A tryptophan on a strand near the C-terminus of the target, a DUF2288 domain-containing protein from Paraburkholderia, offered a broad aromatic surface among the helices and loops of the site examined here. Its partner was a helical minibinder of 80 residues. Every structure and binding outcome described below was computed, and none was measured.

Target sequence: MVWFIVTPARAGARRRTPPRTNAMLPANTMTSPDTPQSPLYEKLLGETAKIGWTELEHFFARGMLLRVARDLDLVSVAEAIANDDTPQVTQWLSAGLVERVQAETAADFAARDPELWAVVVSPWVCVQERG

Starting binder: QQDIVDEFFRIFERLKNAKEAREFMKIVKKYFDEIMDEFDREERKGNGEEAAKKEWVLLILERLMYRISEFEAEQEAKNQ

The starting binder met the target through its third helix. Binder Leu59, Glu62 and Arg63 gathered around that tryptophan, Trp124, with Glu62 forming a salt bridge to target Arg100 and Arg63 forming one to target Asp84. Binder Trp56 lay against target Ile81, Asp84, Thr86 and Val89, while binder Ala52 and Glu55 rested on target Leu93. At the far end, binder Tyr66 met target Phe4, Ser122 and Pro123. Each round made a pair of changes to the reference, meaning the best binder found up to that point.

The first variant, F9H/R63Y, was predicted to bind less tightly than the reference. It could not be placed on the target with confidence. Binder Phe9 had made no steady contact, but Arg63 had paired with target Asp84, hydrogen-bonded to the backbone of Ile81 and Ser122, and packed against Pro123 and Trp124. Tyrosine lacks arginine's charge and multiple hydrogen-bond donors, which may explain the loss, although F9H could have contributed.

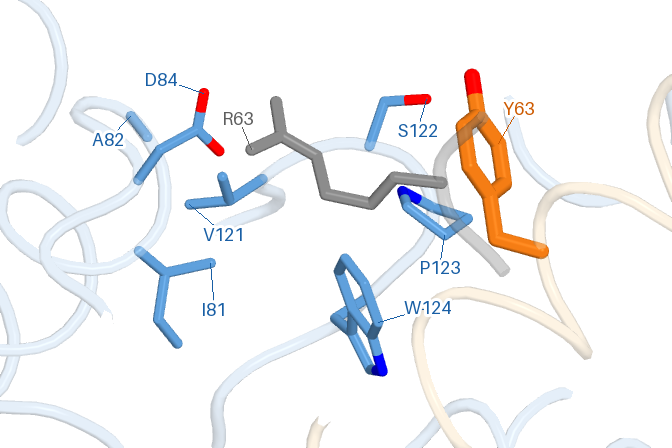
R63Y near target Ile81, Asp84, Ser122 and Trp124, with the old side chain in gray, the new one in orange and target residues in blue. Here and below, any dashes link polar atoms that lie close in one sampled model; the discussion ignores those that don't recur across predictions.

Introduced in round two, D6E/E62A was a computed setback for binding. Again the position of the binder was uncertain. Its Asp6 had had no regular partner, whereas Glu62 had joined target Arg100 and leaned on Trp124. Alanine is too short for the same packing and cannot form a salt bridge, making it the likelier cause.

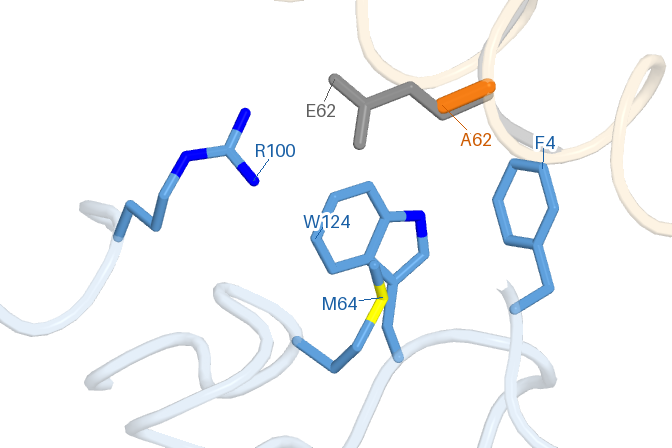
E62A laid onto the earlier design's pose, with target Met64, Arg100 and Trp124.

In round three, E62R/M65Q made the binder less sticky toward the target in the prediction. No reliable arrangement emerged. An arginine at binder position 62 would face the like charge of target Arg100, plausibly turning attraction into repulsion. Binder Met65 had not been in steady contact, and its share of the result was unknown.

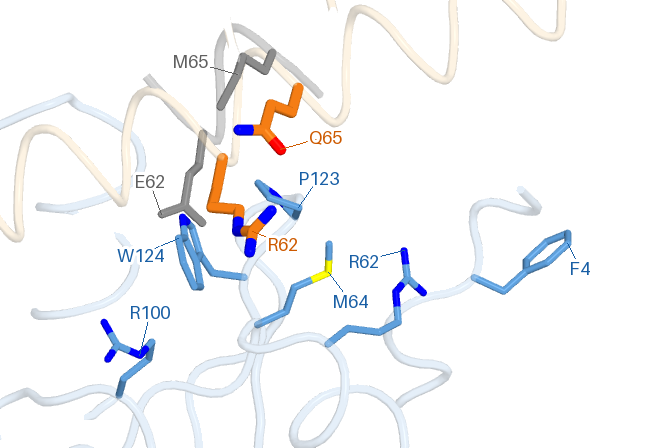
E62R and M65Q with target Phe4, Met64, Arg100 and Trp124.

When D40E/G48I was applied in round four, predicted binding went up. Binder Gly48 had only grazed target Ser94, but isoleucine packed against it, and the pose shifted. Position 40, in the second helix, made no steady contact in either form. Isoleucine adds surface where glycine has none and also suits a helix better, so it offered the readier explanation, though it was not tested alone. Both changes entered the reference.

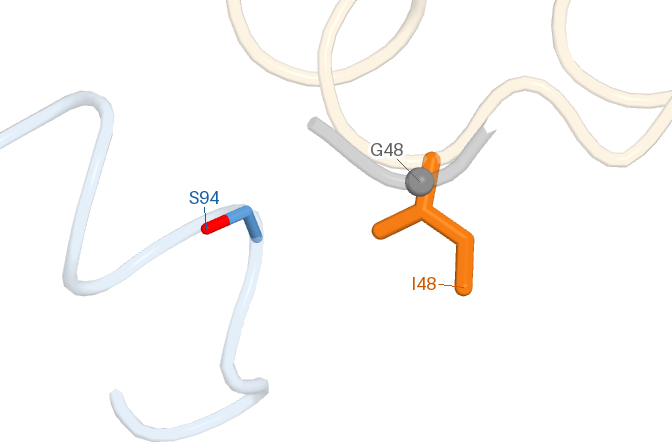
G48I beside target Ser94.

In round five, F32W/E49L left the binder a much weaker one by prediction. The model found no dependable docking, and the earlier contacts did little to explain why: binder Phe32 had no stable partner on the target, and Glu49 merely brushed target Ser94. A bulkier ring might have disturbed the binder's own helices, but that was conjecture.

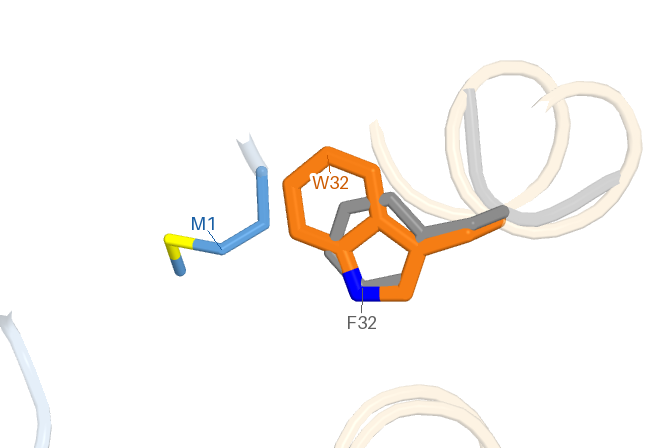
F32W laid onto the earlier design's pose, near target Met1.

The computed affinity of the round six variant, E49R/R63Q, sank far below that of the reference. Its placement was also unresolved. Glutamine at binder position 63 could still donate hydrogen bonds, but it was shorter than arginine and had no charge to offer target Asp84. As in round one, losing the arginine was a plausible cause, here confounded by the charge reversal at binder position 49.

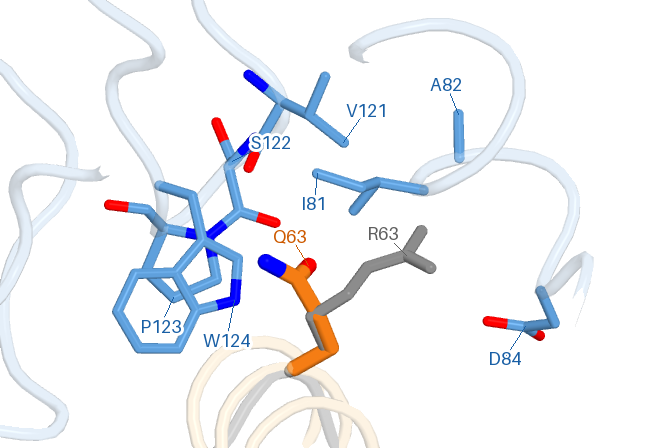
R63Q laid onto the earlier design's pose, with target Ile81, Asp84, Pro123 and Trp124.

The seventh variant, F32S/L59E, was expected to bind far less tightly than the reference. No trustworthy complex was obtained. Binder Leu59 had packed on target Trp124, and a carboxylate would probably be costly to bury against that ring. Shrinking binder Phe32 to serine might also have loosened the fold.

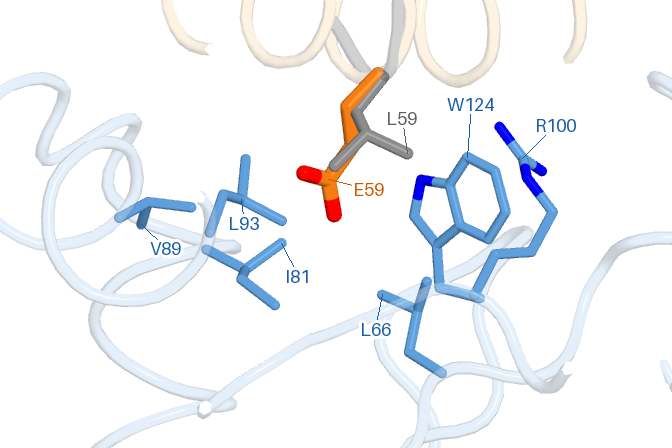
L59E laid onto the earlier design's pose, with target Ile81, Val89, Leu93 and Trp124.

In round eight, F32Y/S69D was a modelled improvement for binding. Neither new side chain held a steady contact, and binder position 69 gave up its faint touch on target Phe4. The pose moved, however, and binder Lys53 came to pack on target Thr90. Any benefit therefore seemed indirect and could not be assigned to either change. Both were carried forward.

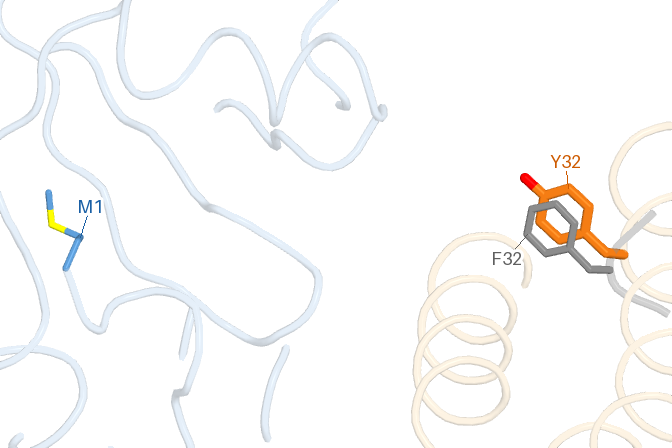
F32Y near target Met1.

Round nine's F9Q/I60M rendered the binder far stickier toward the target, according to the computation. Binder position 9 remained without a steady partner, and Met60 only just reached target Trp124, where isoleucine had made no lasting contact. As the pose shifted, binder Arg63 gained packing on Trp124 and Glu62 lost it. These small differences hardly accounted for so large a gain, which may have reflected a better seating of the binder as a whole. This variant became the reference.

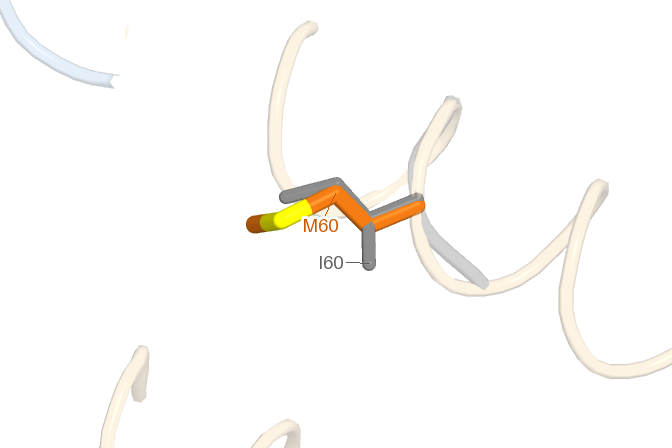
I60M with the old binder laid onto the new pose, and no target residue close enough to be drawn.

With K29E/E62T applied in round ten, predicted binding fell sharply. Threonine at binder position 62 packed on target Met64 and Trp124, but the salt bridge to Arg100 was gone. The pose changed, and binder Arg63 lost its packing on Trp124. Position 29 had no steady target contact before or after. The new packing apparently did not make up for the lost ion pair, although K29E may have added to the cost.

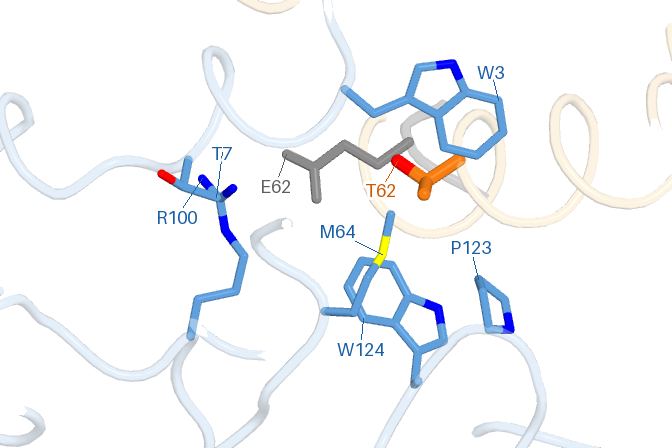
E62T with target Met64, Arg100 and Trp124.

Q2F/W56M, in round eleven, yielded a weaker predicted binder. Methionine at binder position 56 kept target Thr86 and Val89 and reached Leu93, but lost Ile81, Asp84 and the hydrogen bond to Thr86. Binder Phe2 packed on Thr86, which glutamine had scarcely met. In the altered pose, binder Leu59, Met60 and Glu62 picked up target Leu93, Asp84 and Trp124, respectively. These scattered additions seemed a poor exchange for the broad indole ring and its hydrogen-bond donor.

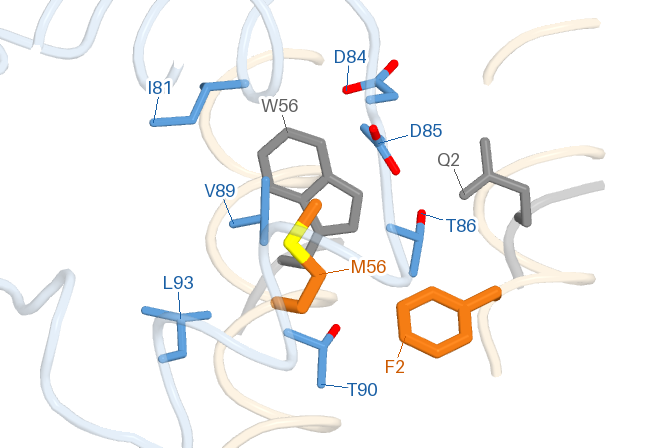
W56M and Q2F with target Ile81, Asp84, Thr86, Val89 and Leu93.

The modelled affinity of the twelfth variant, E49D/E62T, dropped below that of the reference. Binder Asp49 formed a hydrogen bond to target Ser94, where glutamate had been only a marginal neighbor. Binder Thr62 again traded the salt bridge with target Arg100 for packing on Met64 and Trp124. Seeing the same trade beside a different second change strengthened the inference that the acid at position 62 mattered.

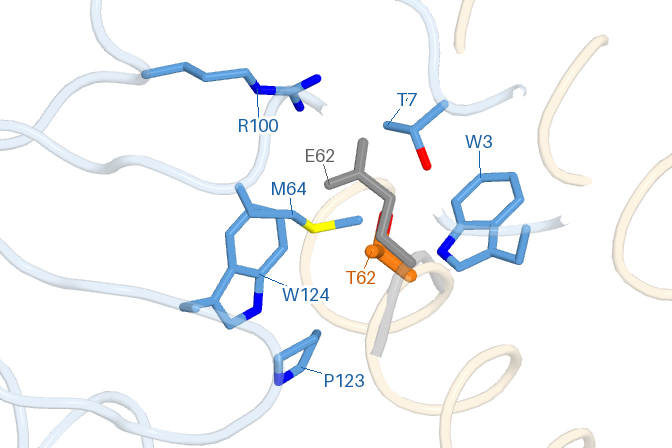
E62T with target Trp3, Met64, Arg100 and Trp124.

The F8M/W56M variant of round thirteen was likewise computed to hold the target less tightly than the reference. Binder position 8 made no steady contact either way. Met56 retained target Asp84, Thr86 and Val89, but lacked Ile81 and the hydrogen bond to Thr86. The pose adjusted, with binder Gln9 hydrogen-bonding to target Asp84, Met60 packing on the same residue and Leu59 reaching target Leu93. Once more, the additions did not appear to replace the tryptophan.

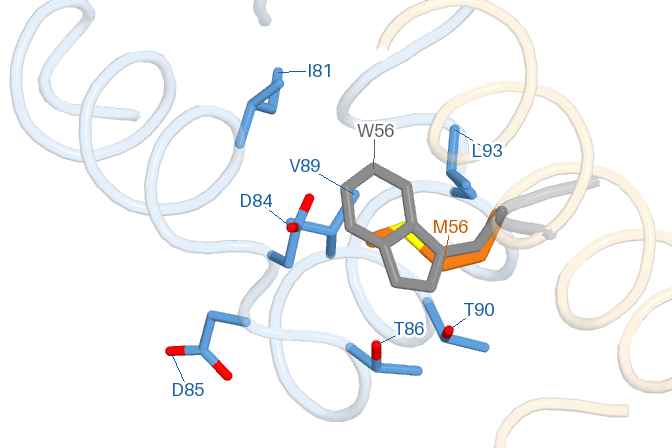
W56M with target Ile81, Asp84, Thr86 and Val89.

Introduced in round fourteen, M36A/E55G was a large predicted setback. Binder Met36, in the second helix, had packed on target Arg10, a contact that alanine did not keep. Glycine at binder position 55 all but lost target Leu93 and could also have destabilized the third helix. The pose shifted, bringing binder Glu62 against target Trp124 and giving Arg63 a hydrogen bond to the backbone of target Ser122. Both truncations removed packing surface, so either or both could have been responsible.

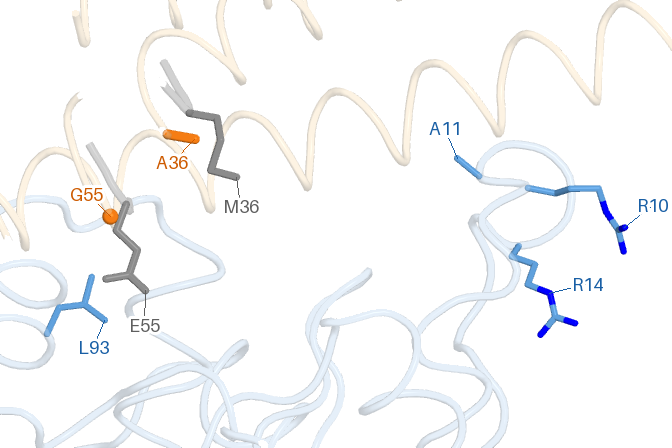
E55G and M36A with target Arg10, Arg14 and Leu93.

In round fifteen, F39Y/K53N made the binder about as sticky as before in the model. Binder Phe39 had packed on target Arg14, whereas tyrosine made no steady contact in the shifted pose. Position 53 touched target Thr90 only lightly, whether as lysine or asparagine. Neither contact seemed essential, unless the two changes offset each other, and the reference was retained.

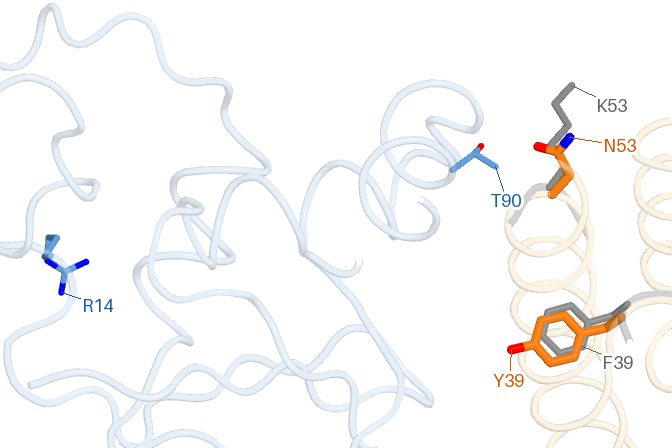
K53N and F39Y with target Thr90 and Arg14.

When E55D/W56M was applied in round sixteen, expected binding went down. Binder Asp55 kept target Leu93 and added a salt bridge to Arg100, but Met56 again lacked target Ile81 and the hydrogen bond to Thr86. As the pose moved, the backbone hydrogen bond from binder Arg63 switched from target Ile81 to Ser122, while binder Met60 and Glu62 gained packing on target Asp84 and Trp124, respectively. The missing tryptophan was the likeliest cause, leaving the value of E55D undetermined.

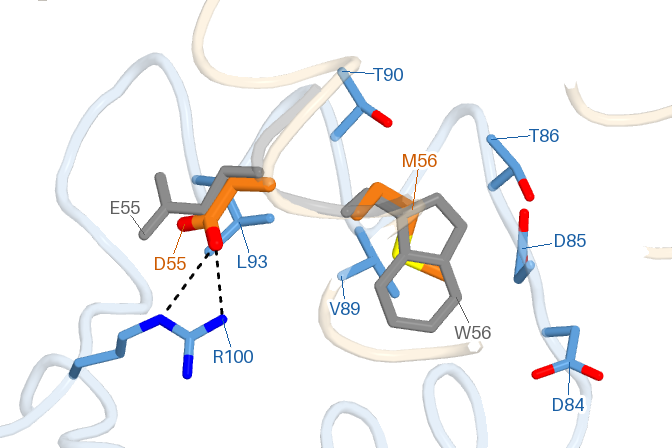
W56M and E55D with target Thr86, Val89, Leu93 and Arg100.

The best design overall was the reference established in round nine, carrying F9Q/F32Y/D40E/G48I/I60M/S69D. It was predicted to bind far better than the starting binder, through a confidently modelled interface.

Final binder: QQDIVDEFQRIFERLKNAKEAREFMKIVKKYYDEIMDEFEREERKGNIEEAAKKEWVLLMLERLMYRIDEFEAEQEAKNQ

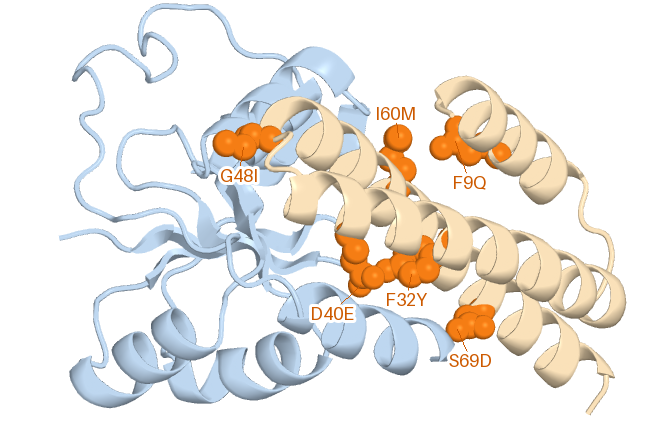
The whole final complex, with the target in pale blue, the binder in pale orange and side chains that differ from the start as orange spheres.

Because changes always came in pairs, the preferences of single positions remained inferences. The predictions most consistently favored three residues on the binder's third helix: a tryptophan at 56 to cover target Ile81 and Val89 and hydrogen-bond to Thr86, a glutamate at 62 to pair with target Arg100, and an arginine at 63 to engage target Asp84, the Ile81 backbone and Trp124. With less evidence, they favored a nonpolar residue at binder position 59 against target Trp124, a side chain at 55 able to reach target Leu93, and isoleucine at 48 against target Ser94.

The preferred model also used the second helix, with binder Met36 and Asp37 on target Arg10, and Phe39 and Glu43 on target Arg14, giving each arginine both a packing partner and an acid. Binder Met65 rested on target Trp3. Changes with little direct contact accompanied the largest predicted gain, so the margins of the interface deserved attention too. The predictions argued against removing or reversing the charges at binder positions 62 and 63, placing an acid at 59, truncating 36 and 55 together, or giving up Trp56 in return for scattered contacts elsewhere.